Design review of a nanobody against a putative Cereibacter membrane protein

The binder covers a largely helical face of the target, a putative membrane protein from Cereibacter, together with an adjoining loop. Methionines and other nonpolar side chains lie among charged residues on this surface. All structures and binding effects here are computed rather than measured, and they may be mistaken.

Target sequence: MTMIRTLTAAATAATLLATAGWSQQATTNDPADFAQMAGVSNMFEIESSRLVLDRQLDDVEVTDFARRMIEDHTMAGEQMMAAAAEEGVNVPTMLDDEHQAKLQQLQQAEGDAFGQAYIQAQVEAHEKAVTLFEGFSQQGQEGPLRNFAAETLPKLQEHEQSIRAIANQPAQ

Starting nanobody: EVQLQASGGGLVQAGGSLRLSCAASRSIIVIIAWGWYRQAPGKQRELVASINILGRTNYPDSVKGRFAISRDNAENTVYLQMNSLKPEDTAVYYCNTKDLAKEEFWGQGTQVTVSS

Numbering runs sequentially along each chain, with no antibody numbering scheme. At the start, the binder's CDR1 lies along target Met94 and Gln100 and sets Val30 against target Met43, Ile46 and Glu47. CDR2 meets target Arg50, Ile70 and Glu71, while CDR3 reaches target Ile46, Thr74, Glu78 and Met81. Every replacement below is in the binder and is made on the best design so far.

Our model suggests that Ala101→Leu, in CDR3, greatly hinders recognition of the target. Alanine rests against target Met81, but with leucine there is no reliable placement of the binder. The larger side chain may not fit with the loop as it stands, and the starting design is retained.

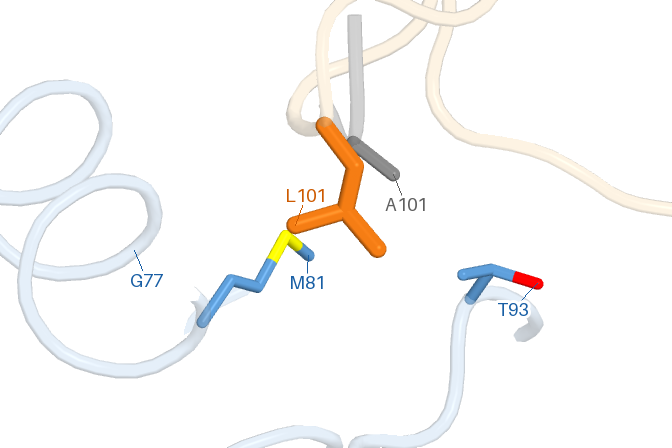
Ala101→Leu laid onto the earlier design's pose near target Gly77, Met81 and Thr93, with the old side chain gray, the new one orange and target residues blue. Each close-up shows one of several predicted models, with close polar atoms joined by dashes; only those that persist from model to model count as bonds in the text.

Asp99→Gly with Ala101→Leu, both in CDR3, is predicted to give tighter binding than the starting design. Position 99 makes no lasting target contact before or after, while Leu101 extends beyond target Met81 to Val91 and Thr93. The pose shifts: binder Leu54 gains target Arg67, binder Arg56 forms a salt bridge with target Glu71, and binder Lys102 moves from target Glu78 to Met81, which binder Leu100 leaves. Since only Gly99 separates this variant from the previous one, it may give the loop the freedom to seat leucine. Both replacements are carried forward.

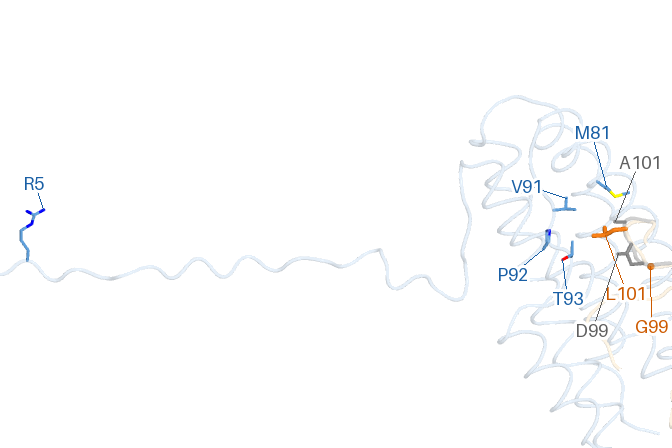
Asp99→Gly with Ala101→Leu, shown with target Arg5, Met81, Val91, Pro92 and Thr93.

Relative to that design, Ile28→Phe in CDR1 is predicted to strengthen the association. Both side chains lie against target Met94 and Gln100, and the phenylalanine variant also restores a backbone-to-backbone hydrogen bond with target Leu95 seen at the start. The broader side chain may help hold CDR1 in register with the target loop. Phe28 is kept.

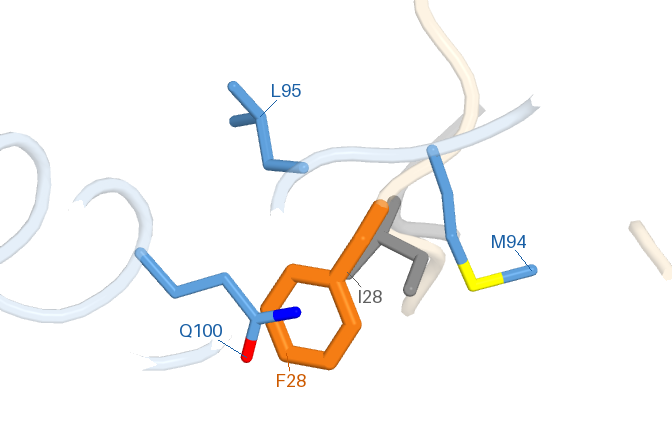
Ile28→Phe beside target Met94, Leu95 and Gln100.

Carrying Ile31→Met in CDR1, the nanobody is expected to be a weaker binder. Isoleucine only grazes target Glu47, and methionine finds no consistent partner. So small a contact hardly explains the loss, though the branched isoleucine may help shape the loop. Ile31 stays.

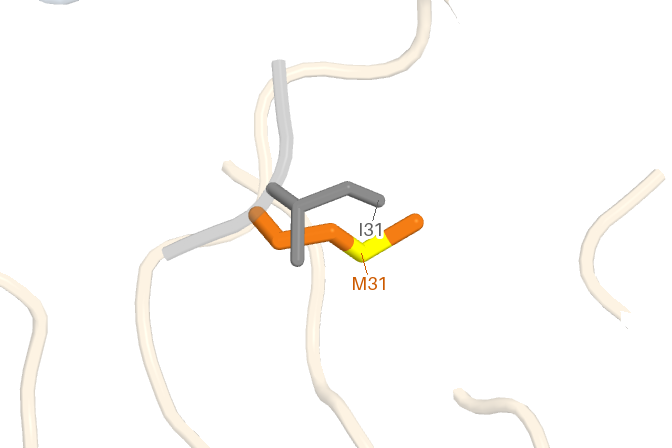
Ile31→Met, with no target residue near enough to be drawn.

The variant with Lys102→Tyr in CDR3 is predicted to underperform the best design so far by a wide margin. Lysine lies against target Met81, whereas the tyrosine variant has no trustworthy pose. A rigid ring may fit poorly where a flexible, charged chain can adapt. Lys102 is retained.

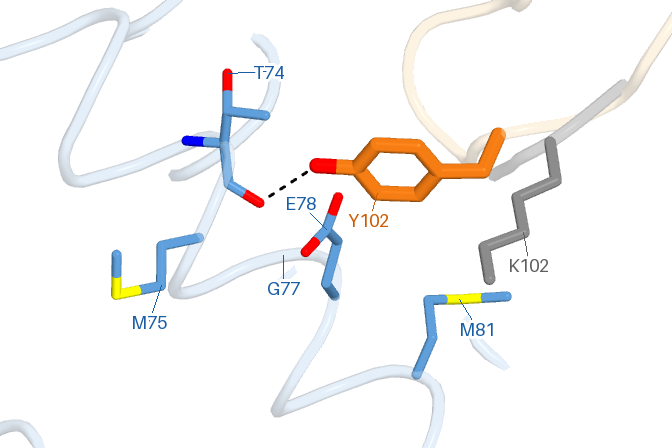
Lys102→Tyr near target Thr74, Met75, Gly77, Glu78 and Met81.

If Leu101→Tyr is introduced, binding is expected to improve. Tyrosine keeps leucine's contacts with target Met81, Val91 and Thr93 and adds Gly77, while binder Lys102 comes away from Met81. Glycine leaves an open patch on a helix, and a flat ring plausibly covers it while still reaching the target loop. Tyr101 is carried forward.

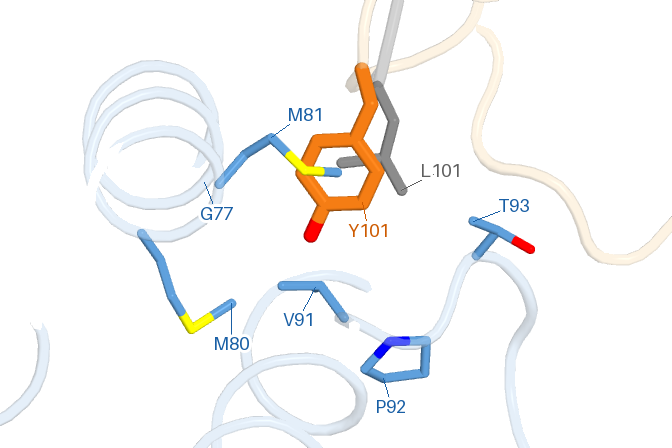
Leu101→Tyr among target Gly77, Met80, Met81, Val91, Pro92 and Thr93.

The model suggests that Phe28→Thr in CDR1 with Leu100→Tyr in CDR3 severely hinders recognition. Beforehand, Phe28 touches target Gln100 and bonds through its backbone to Leu95, and Leu100 sits against target Ile46 and Thr74. Afterward, the binder cannot be placed with confidence. Lost coverage at 28 or crowding at 100 could be responsible, and neither replacement is kept.

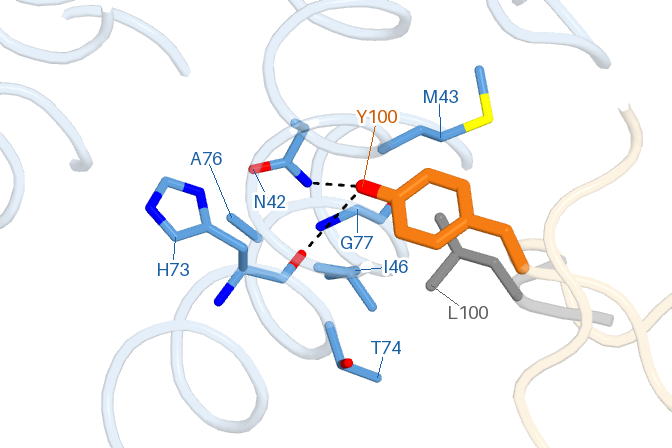
Leu100→Tyr, from the variant also carrying Phe28→Thr, near target Asn42, Met43, Ile46, His73, Thr74, Ala76 and Gly77.

Leu54→Lys in CDR2 with Tyr101→Leu is predicted to make binding much looser. Leu54 lies against target Arg67, Ile70 and Glu71, and Tyr101 spans target Gly77 to Thr93, but the variant yields no dependable pose. Only Lys54 distinguishes it from the earlier design with Phe28 and Leu101, which does adopt a pose. That points to the lysine, perhaps because it brings positive charge beside Arg67 and nonpolar Ile70. Both replacements are dropped.

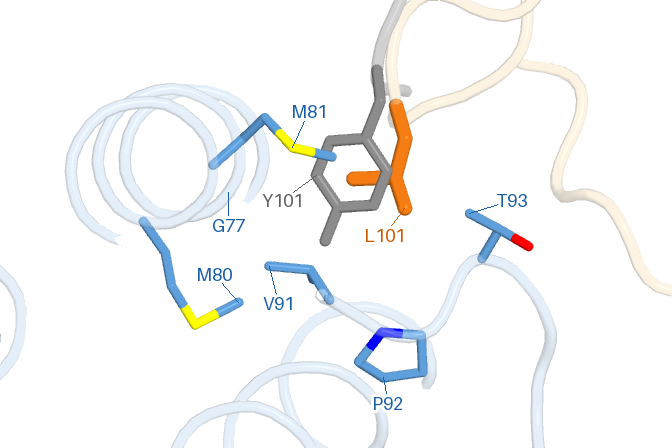
Tyr101→Leu, from the variant also carrying Leu54→Lys, laid onto the earlier design's pose near target Gly77, Met80, Met81, Val91, Pro92 and Thr93.

Relative to the best design so far, Ile32→Asn in CDR1 sharply weakens the predicted association. Isoleucine makes only glancing contact with target Thr74, yet the asparagine variant has no credible pose. That contact cannot readily account for the result, so Ile32, which stays, may support the binding loops through nonpolar packing within the nanobody.

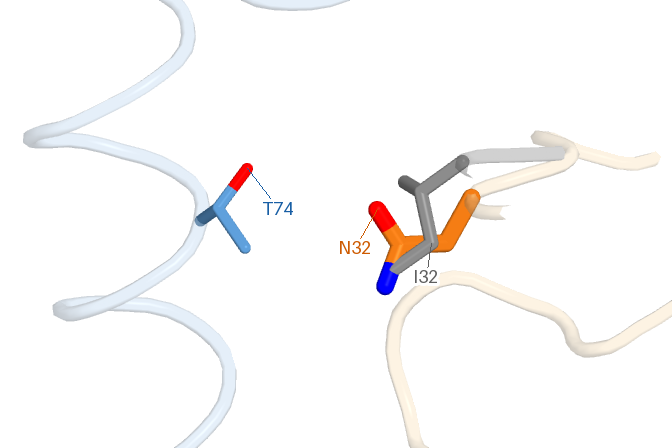
Ile32→Asn near target Thr74.

With Arg56→Ala in CDR2, the nanobody is expected to bind about as well as before. The salt bridge to target Glu71 disappears and nothing takes its place. Charge pairs at a protein surface often contribute little because water competes for both partners, which may apply here. Arg56 remains.

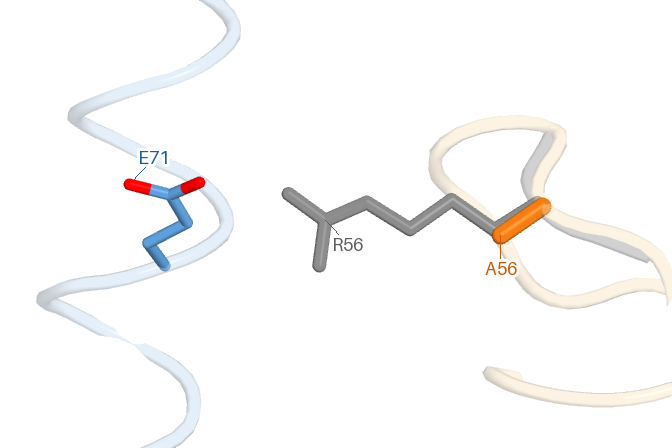
Arg56→Ala beside target Glu71.

The Phe28→Arg variant is predicted to outperform the best design so far. Arginine preserves the Gln100 contact and the backbone bond to Leu95 on the target, lies along Met94, Leu95 and Asp97, and forms a salt bridge with Asp97. Its long aliphatic stem and charged tip seem well matched to a loop that is both nonpolar and acidic. Arg28 is carried forward.

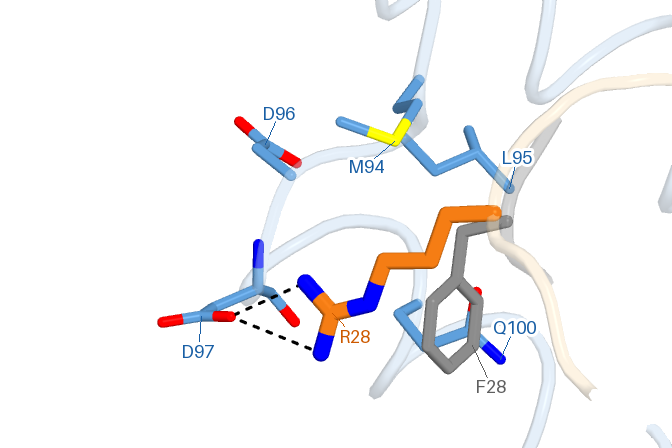
Phe28→Arg beside target Met94, Leu95, Asp96, Asp97 and Gln100.

If Tyr101→Asn is introduced, binding is expected to weaken greatly. Asparagine still touches target Met81 and makes a hydrogen bond to the backbone of Pro92, and binder Lys102 returns to Met81. However, the contacts with target Gly77, Val91 and Thr93 are gone. A hydrogen bond apparently cannot make up for the ring's broad coverage, and Tyr101 stays.

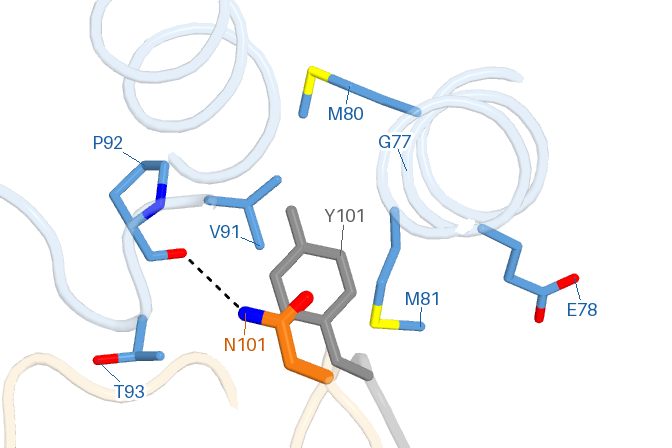
Tyr101→Asn among target Gly77, Glu78, Met80, Met81, Val91, Pro92 and Thr93.

Our model suggests that Arg56→Lys leaves recognition essentially unaffected. Lysine keeps the positive charge but does not sustain the salt bridge with target Glu71. Together with the alanine variant, this implies that the bridge is dispensable. The design keeps Arg56.

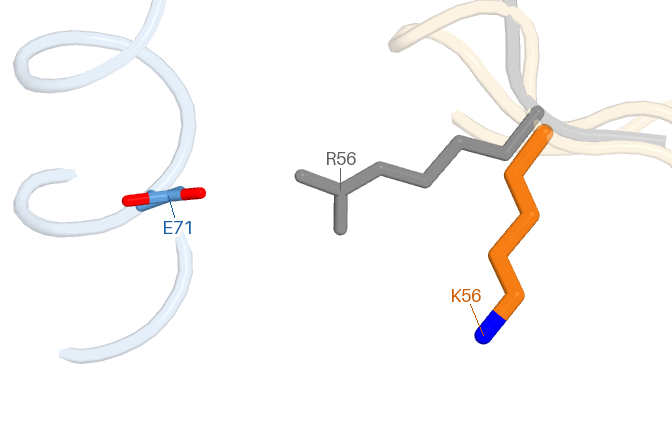
Arg56→Lys beside target Glu71.

Leu100→Met is predicted to give looser binding than the best design so far. Both residues touch target Ile46, but methionine exchanges Thr74 for Met43. Compact, branched leucine may bridge the two target helices better than a flexible chain that leans toward one of them. Leu100 is retained.

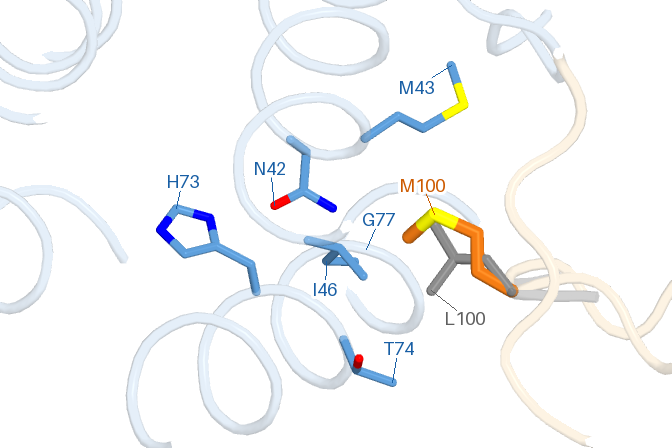
Leu100→Met near target Asn42, Met43, Ile46, His73, Thr74 and Gly77.

Glu103→Met, in CDR3, does not appreciably alter the predicted association. Glutamate just brushes target Thr93, and methionine settles against it, but binder Tyr101 loses its own contact with that residue. The gain and loss may cancel, and Glu103 stays.

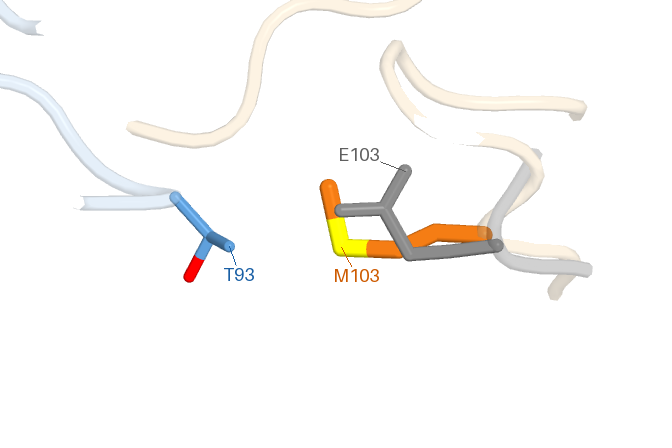
Glu103→Met beside target Thr93.

Carrying Arg28→Lys and Ile29→Leu in CDR1, the nanobody is modelled as a weaker binder. Lysine keeps target Met94, the Leu95 backbone bond and the Asp97 salt bridge, but no longer nestles against Leu95, Asp97 or Gln100. Leu29 adds target Thr93 to isoleucine's Met94 contact. The reduced packing at 28 is a plausible cause, although the two effects cannot be separated. Neither replacement is kept.

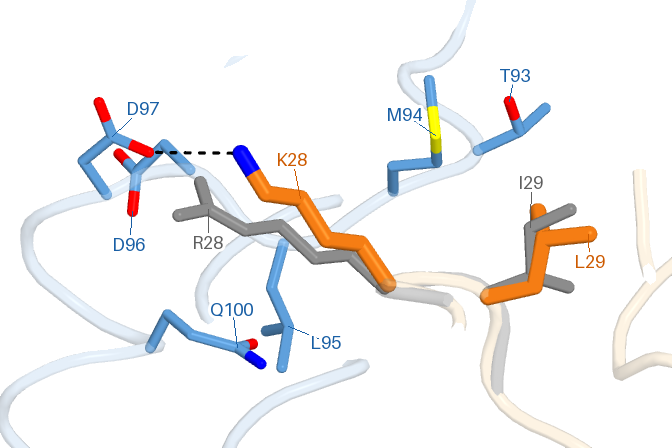
Arg28→Lys with Ile29→Leu, beside target Thr93, Met94, Leu95, Asp96, Asp97 and Gln100.

The Arg28→Leu variant is predicted to fall short of the best design so far. Leucine holds target Met94 and Gln100 and the backbone bond to Leu95, but loses the salt bridge and the packing against Leu95 and Asp97. As with phenylalanine, a purely nonpolar side chain seems to satisfy only part of this site. Arg28 stays.

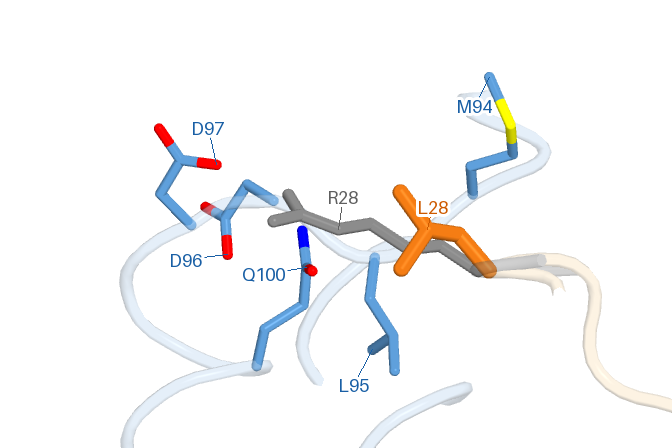
Arg28→Leu beside target Met94, Leu95, Asp96, Asp97 and Gln100.

If Arg28→Thr and Ile31→Glu are introduced together, binding is expected to weaken markedly. Threonine retains only target Met94, without the backbone bond or salt bridge. Glu31 skims target Glu47 as isoleucine does, now bringing like charges together. Binder Ile29 also loses target Met94, and binder Tyr101 loses target Thr93. The shorter side chain and the charge repulsion may both contribute, and neither replacement is kept.

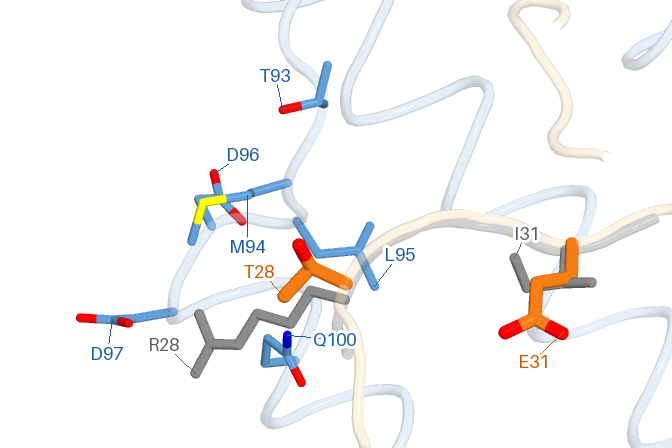
Arg28→Thr with Ile31→Glu, shown with target Thr93, Met94, Leu95, Asp96, Asp97 and Gln100.

The best design overall carries Ile28→Arg, Asp99→Gly and Ala101→Tyr. It is predicted to bind far better than the starting nanobody, and its interface is modelled with confidence.

Final nanobody: EVQLQASGGGLVQAGGSLRLSCAASRSRIVIIAWGWYRQAPGKQRELVASINILGRTNYPDSVKGRFAISRDNAENTVYLQMNSLKPEDTAVYYCNTKGLYKEEFWGQGTQVTVSS

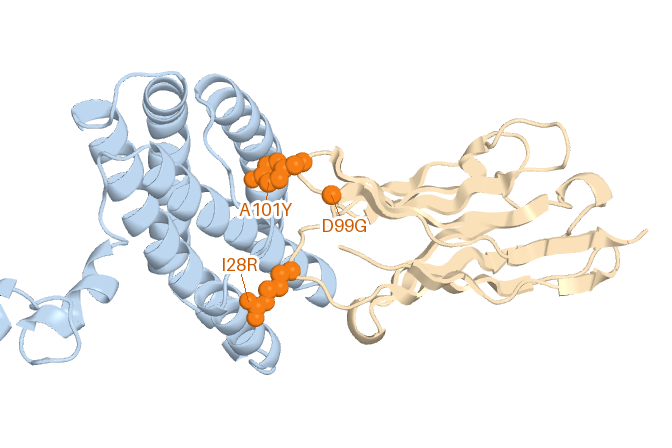
The final complex, with the target pale blue, the binder pale orange and the side chains that differ from the start as orange spheres.

The predictions favor a binder that grips the target loop from CDR1 and CDR3 while holding nonpolar side chains against the helices. Binder position 28 does best with arginine, which combines packing from target Met94 to Gln100, a backbone bond to Leu95 and a salt bridge to Asp97. Position 101 does best with tyrosine spanning target Gly77, Met81, Val91 and Thr93, supported by glycine at 99. Leucine is favored at 100, against target Ile46 and Thr74, and at 54, against target Arg67, Ile70 and Glu71. Binder Val30, Ile53 and framework Asn73 also contact the helices, but no variant tests them.

The same predictions argue for keeping Ile31 and Ile32 despite their scant target contact. They disfavor a small polar residue at 101, lysine at 54, methionine at 100, tyrosine at 102, and leucine at 101 while Asp99 remains. Positions 56 and 103 appear tolerant, with little predicted gain from the salt bridge to target Glu71 or from shifting the Thr93 contact to another binder residue.